User: My target is a bacterial HTH merR-type domain-containing protein, possibly a single domain of it: MRRERIARREYFSIGEVCEMAGLKPHVLRYWETQFKELSPTKNRAGNRVYRAREIKLIELVKHLLYEEKFTIDGARRKLEKLREEGQLEEVAGRALDRQAVRRLQEGLQRLLEILQERPED

The starting minibinder has 71 residues: RRYTAREIAGMSPAELERATRRSARRRGRPLSREVRVALRYLSVLAASGPRGRRLARRLVRRPADPEAASQ

Predicted starting complex, target first:
């Protein structure tokens, strides 16, 4: 009857992740060597791909290093402890949710204006 | 086309991204970094499962919610 589109994205590129997270690609590549839980897969072309799970972990690492002021070593120990306690997914999810709230307030108003304006040219 | 607030509140994050990018193309304006980042977070939330989708929808309905900003 009507054509349906599956519009949910399952994977994201390193460039997309770095743009959203505010990281340079070399910083994210370095974190991948330091945090074993952060292990993106590669596509057929050999390029890194990230799913929501990896992006949650990236946001958690970002929170620990930049807001909680952990060292790399301290953040690694924190992730390991959370994993052993079965809490890693929940805590990483909360880190993503907090950033989404912060960043969406800044951009979402502009986005809504775009959708509610008439084209001018 | 122009969307009402009600139509926007009923869109999925994927529909929002598509509509926003189409409107920007029609205007000949590039999306700002803030808009691109917002769209990306909505996409990631939608990929996170039902809870993430609910959060994305709530944020779109109330983009200036002071309670979300203060918490």
């Amino acid at each position: 009857m009507r054509r349906e589109r599956i519009a949910r994205r399952e994977y994201f590129s390193i460039g997309e992740v770095c743009e959203m997270a505010g990281l340079k690609p070399h910083v994210l590549r370095y974190w991948e060597t330091q945090f074993k839980e952060l292990s993106p897969t590669k596509n057929r072309a050999g390029n890194r791909v990230y799913r929501a799970r990896e992006i949650k972990l990236i946001e958690l690492v970002k929170h620990l290093l930049y807001e909680e002021k952990f060292t790399i070593d301290g953040a690694r120990r924190k992730l390991e402890k959370l994993r052993e306690e079965g809490q890693l997914e929940e805590v990483a999810g909360r880190a993503l949710d907090r950033q989404a709230v912060r960043r969406l307030q800044e951009g979402l108003q502009r986005l809504l204006e775009i959708l509610q304006e008439r084209p001018e040219d | 086309r122009r969307y009402t607030a009600r139509e926007i509140a009923g869109m999925s994050p994927a529909e929002l991204e598509r509509a926003t990018r189409r409107s920007a193309r029609r205007r000949g304006r590039p999306l700002s970094r803030e808009v691109r980042v917002a769209l990306r977070y909505l996409s990631v939330l939608a990929a996170s499962g039902p809870r993430g989708r609910r959060l994305a929808r709530r944020l779109v309905r109330r983009p200036a919610d002071p309670e979300a900003a203060s918490q």

How does it sit on the target?

Advisor: Binder helix 3 supplies most of the interface. Its Leu39, Tyr41, Leu42, Val44 and Leu45 cover a largely hydrophobic surface that includes target Phe12, Met20, Leu96, Leu104 and Leu111, while its Arg36 and Arg40 pair with target glutamates. The binder's N-terminal region and helix 2 lie around target Ile114 and Leu115. All structures and binding effects here are computed by a model, not measured.

User: What does p.Arg2Leu do in the binder's opening loop?

Advisor: The prediction is about unchanged. Leucine keeps the packing against target Gln116, adds Glu117 and removes a positive charge near target Arg118, to no evident benefit. The starting design remains the parent sequence, which changes only when a variant comes out ahead.

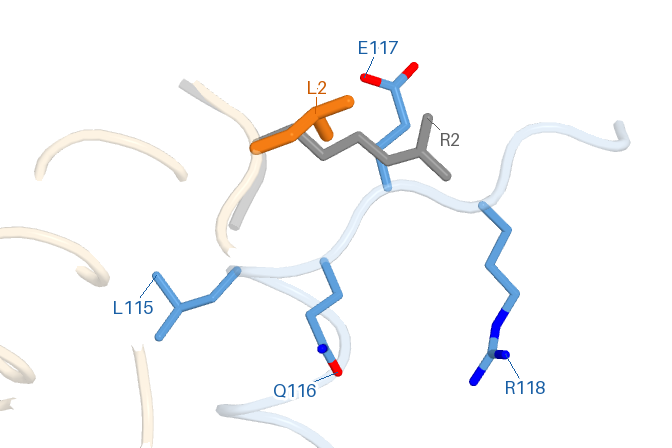
The p.Arg2Leu site beside target Gln116, Glu117 and Arg118, with the old side chain gray, the new one orange and target residues blue. Dashes in these pictures mark polar contacts in a single prediction; some don't hold up in repeat predictions, and the text doesn't count them.

User: And p.Ser43Arg, in helix 3?

Advisor: It comes out level in the prediction. Serine and arginine both rest against target Phe12, so the longer side chain finds no new partner.

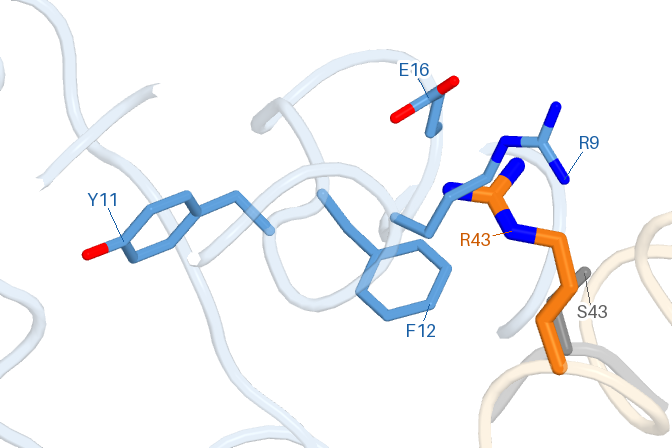
The p.Ser43Arg edit with target Arg9, Tyr11, Phe12 and Glu16.

User: How does p.Leu59Tyr fare in helix 4?

Advisor: There is no clear predicted gain or loss. Tyrosine keeps leucine's contacts with target Val101 and Leu104 and reaches Leu108, but the wider coverage brings no advantage.

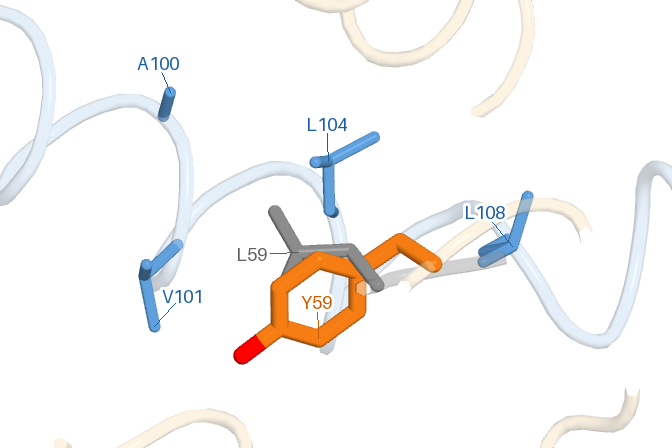
Target Val101, Leu104 and Leu108 around p.Leu59Tyr.

User: What about p.Arg27Lys in helix 2?

Advisor: The prediction hardly moves. Lysine keeps the hydrogen bond to the backbone of target Ile114 but loses arginine's contacts with Glu117, including a salt bridge, which suggests those are dispensable.

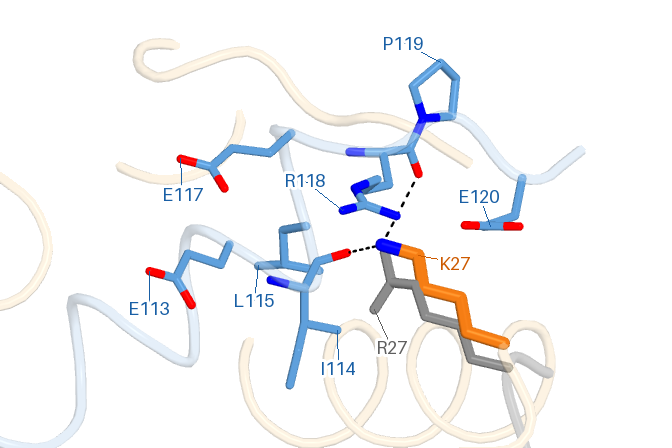
The p.Arg27Lys edit near target Ile114 and Glu117.

User: Does p.Asp65Leu matter in the C-terminal loop?

Advisor: It makes little predicted difference. A backbone hydrogen bond with target Gln105 disappears, and leucine finds no lasting contact in its place.

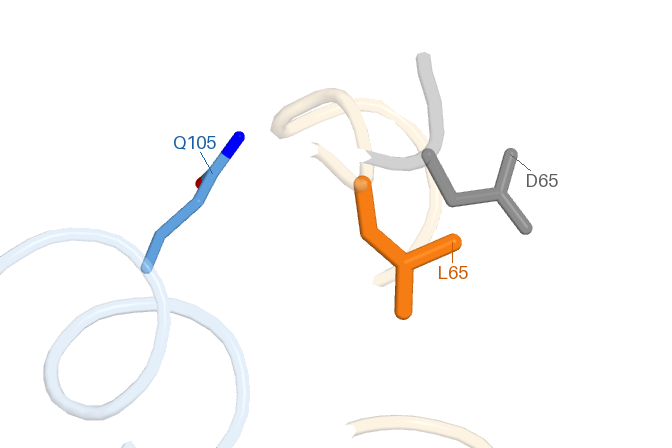
Target Gln105 beside p.Asp65Leu.

User: What happens with p.Leu31Lys, in the loop before helix 3?

Advisor: It brings a large predicted loss. Leucine only grazes target Ile114, yet with lysine the binder cannot be placed reliably. That slight contact does not explain the result; perhaps leucine supports the binder's own fold in a way a charged residue cannot.

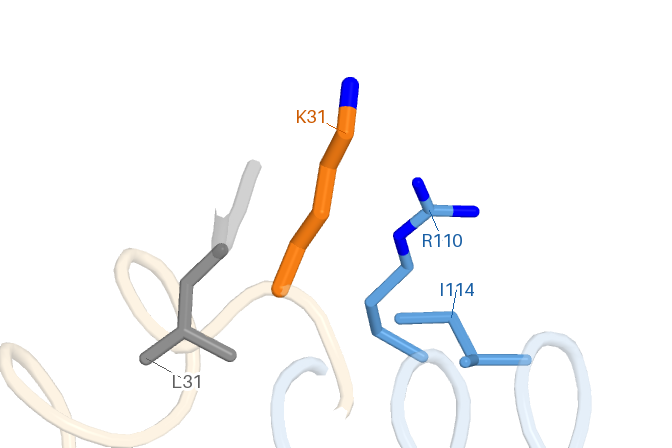
The p.Leu31Lys edit with target Arg110 and Ile114.

User: And p.Arg40Lys in helix 3?

Advisor: This variant ties with the parent sequence in the prediction. Lysine retains the salt bridge to target Glu16 and the packing against Met20, while giving up the Glu19 bridge and the Phe12 contact at no apparent cost.

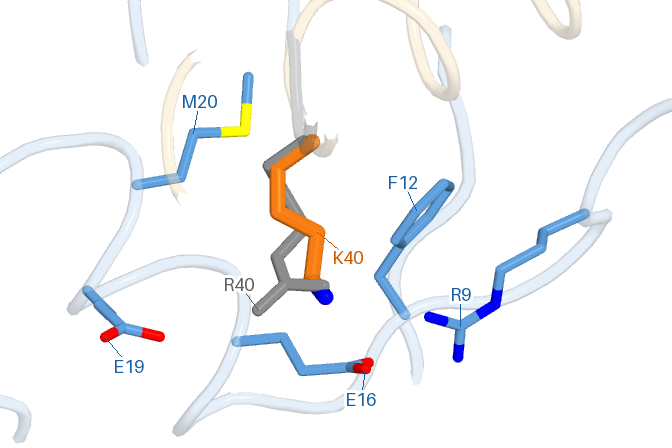
Target Phe12, Glu16, Glu19 and Met20 around p.Arg40Lys.

User: What about its neighbor, p.Leu39Gly?

Advisor: It comes out far behind in the prediction. Leucine lies against target Leu111, whereas the glycine variant has no dependable modelled position on the target. Glycine removes a hydrophobic side chain and tends to loosen helices, and either effect could be responsible.

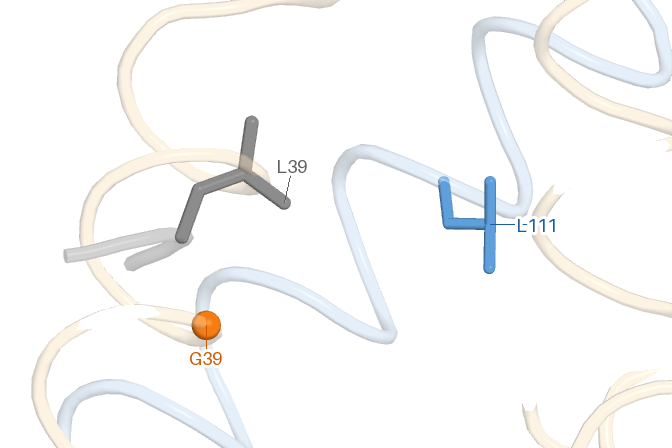
The p.Leu39Gly edit opposite target Leu111.

User: How does p.Ala69Thr do in the tail?

Advisor: It is neutral in the prediction. Neither residue holds a steady contact with the target.

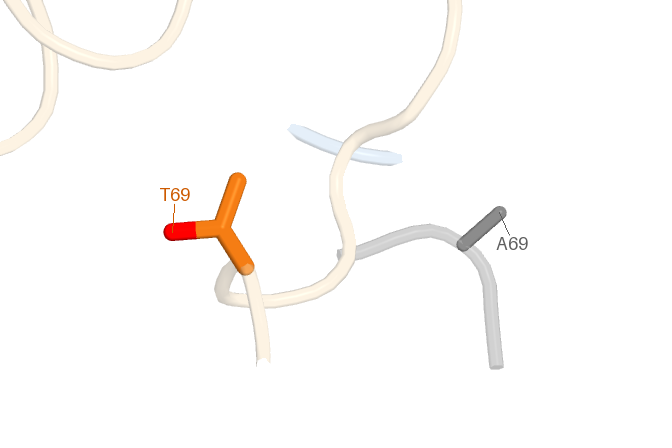
The p.Ala69Thr site, with the old binder laid onto the new pose and no target residue close enough to draw.

User: And p.Glu34Asp, early in helix 3?

Advisor: Predicted binding stays about the same. Glutamate brushes target Glu106 and Gly107. The shorter aspartate puts its negative charge near Glu106, which seems to be tolerated.

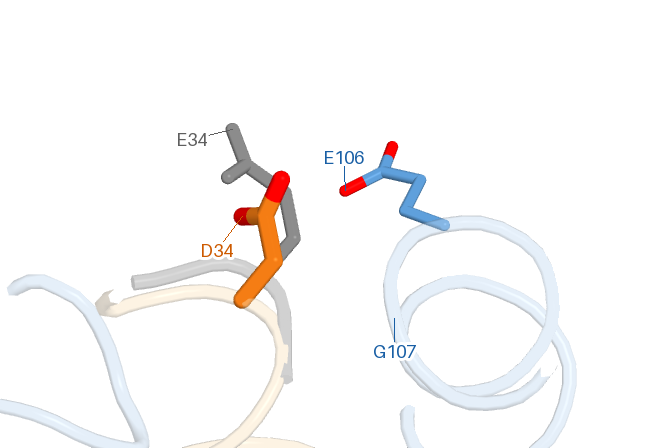
Target Glu106 and Gly107 beside p.Glu34Asp.

User: What does p.Tyr41Trp do in the middle of that helix?

Advisor: It gives a predicted gain and is carried into the parent sequence. Tyrosine sits among target Met20, Glu59, Leu96, Gln99, Ala100 and Arg103, hydrogen bonding to Glu59. Tryptophan gives up that bond but keeps all those neighbors and also reaches Leu104.

The larger ring probably fills this partly hydrophobic pocket better. Contacts shift elsewhere too, with binder Leu55 now meeting target Val101, so the benefit may not be entirely local.

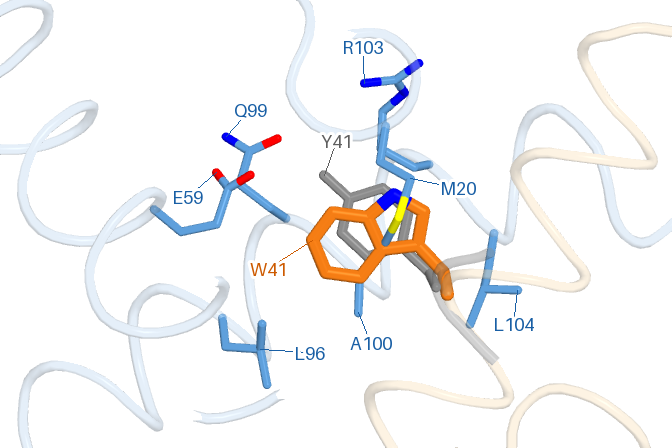
The p.Tyr41Trp edit among target Met20, Glu59, Leu96, Ala100 and Leu104.

User: With Trp41 in place, what about p.Val44Leu?

Advisor: The two are about even in the prediction. From helix 3, valine already touches target Phe12, Met20, Ile55 and Leu96, and leucine adds Ala52. This patch appears to accept either aliphatic side chain.

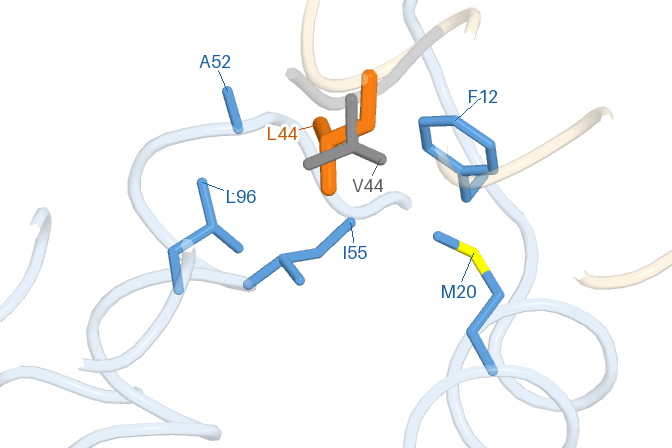
Target Phe12, Met20, Ala52, Ile55 and Leu96 around p.Val44Leu.

User: And p.Ala24Leu in helix 2?

Advisor: This variant comes out ahead in the prediction. Alanine scarcely reaches target Ile114, while leucine packs against it, plausibly burying more hydrophobic surface. Elsewhere, binder Leu45 regains contact with target Leu96, and binder Leu59 loses target Leu104. The parent sequence now carries p.Ala24Leu + p.Tyr41Trp.

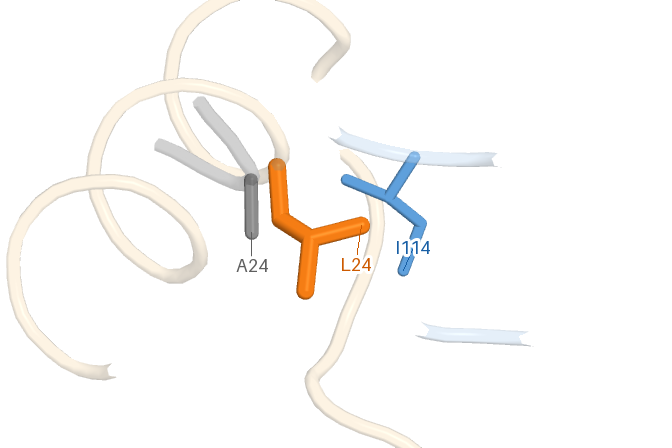
The p.Ala24Leu edit beside target Ile114.

User: How does p.Leu59Tyr fare on this parent sequence?

Advisor: Here it is a large predicted loss, so leucine stays. Tyrosine keeps target Val101 and adds Leu104, but binder Leu45, Ser48 and Pro63 lose contacts with target Leu96, Lys56 and Gln109, respectively. Since the same edit is neutral on the starting design, the ring may be harder to accommodate alongside Leu24 and Trp41, though the contacts do not establish why.

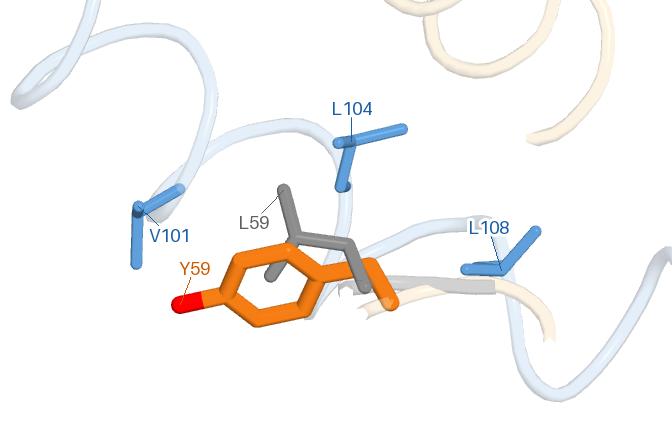
The p.Leu59Tyr edit with target Val101, Leu104 and Leu108.

User: And p.Ser43Arg on this background?

Advisor: Once again the prediction is level. Either side chain leans on target Phe12, and arginine forms no salt bridge with the target.

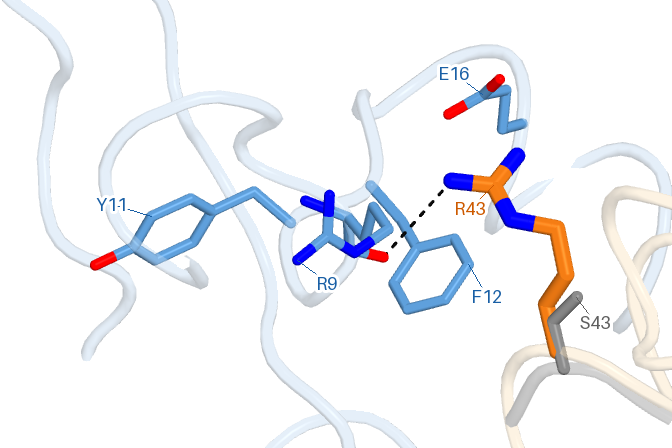
Target Arg9, Tyr11, Phe12 and Glu16 around p.Ser43Arg.

User: What does p.Ala47Glu do, late in helix 3?

Advisor: It yields no real predicted change. Alanine skims target Arg9 and Ala52, and glutamate also skims Arg8. Despite the complementary charges, it bridges to neither arginine.

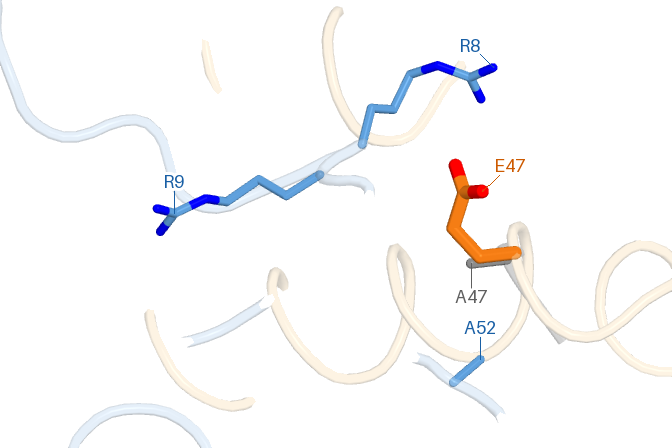
The p.Ala47Glu edit near target Arg8, Arg9 and Ala52.

User: And p.Ala46Arg next door?

Advisor: That one comes out behind in the prediction and is not kept. Alanine lightly touches target Arg8, while arginine has no stable target partner, and binder Leu45 and Ser48 lose their contacts with target Leu96 and Lys56. Extra bulk or positive charge near target Arg8 may be the cause.

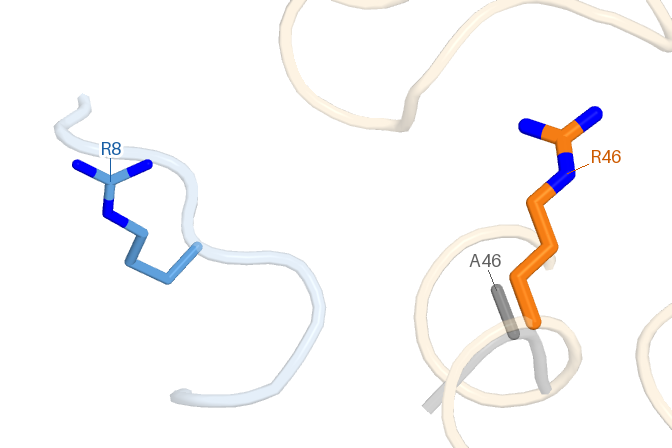
Target Arg8 beside p.Ala46Arg.

User: What about p.Ser48Ala in the same helix?

Advisor: Predicted binding holds steady. The backbone hydrogen bond with target Lys56 gives way to glancing contacts with Ala52, Lys56 and Leu96, so that bond seems to contribute little by itself.

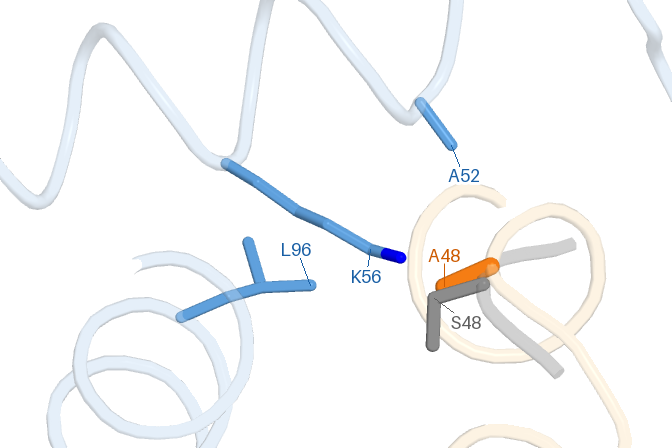
The p.Ser48Ala edit with target Ala52, Lys56 and Leu96.

User: How does p.Arg40Met do?

Advisor: It roughly matches the parent sequence in the prediction. Methionine still lies against target Glu16 but loses the Met20 contact and the salt bridges to Glu16 and Glu19. It also removes a positive charge near target Arg9, which might offset those losses.

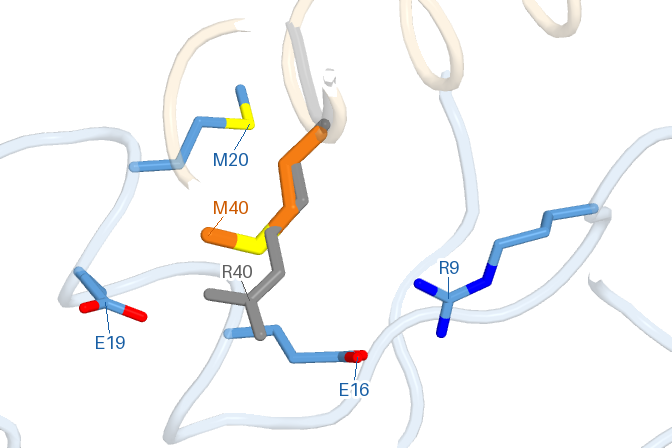
Target Arg9, Glu16, Glu19 and Met20 around p.Arg40Met.

User: Which design is best overall?

Advisor: The one carrying p.Ala24Leu + p.Tyr41Trp, which comes out far ahead of the start in the prediction and has a confidently modelled interface. Its sequence is: RRYTAREIAGMSPAELERATRRSLRRRGRPLSREVRVALRWLSVLAASGPRGRRLARRLVRRPADPEAASQ

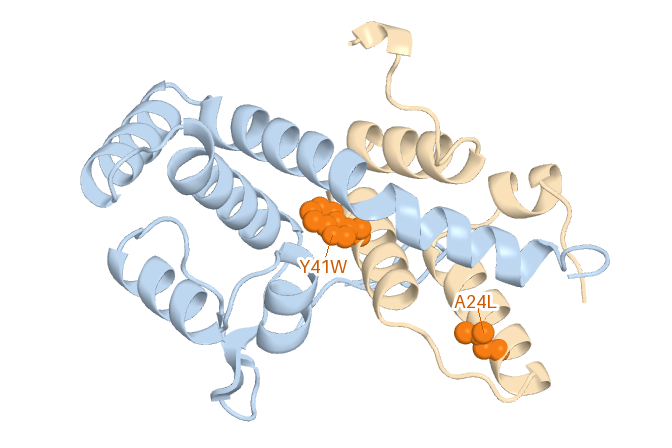
The whole complex, with the target pale blue, the binder pale orange and binder Leu24 and Trp41 as orange spheres.

User: What does this target want from a binder?

Advisor: The predictions favor well-placed hydrophobic side chains: tryptophan at binder position 41, between target Met20, Leu96 and Leu104, and leucine at 24, against target Ile114. They also favor keeping binder Leu39 on target Leu111 and Leu31 in the loop before helix 3. Valine or leucine serves at 44, beside target Phe12 and Ile55.

The polar contacts tested appear to matter less, since binder positions 27, 40, 48 and 65 can each give some up with little predicted effect. The predictions argue against lysine at 31, glycine at 39, arginine at 46 and, with Leu24 and Trp41 present, tyrosine at 59.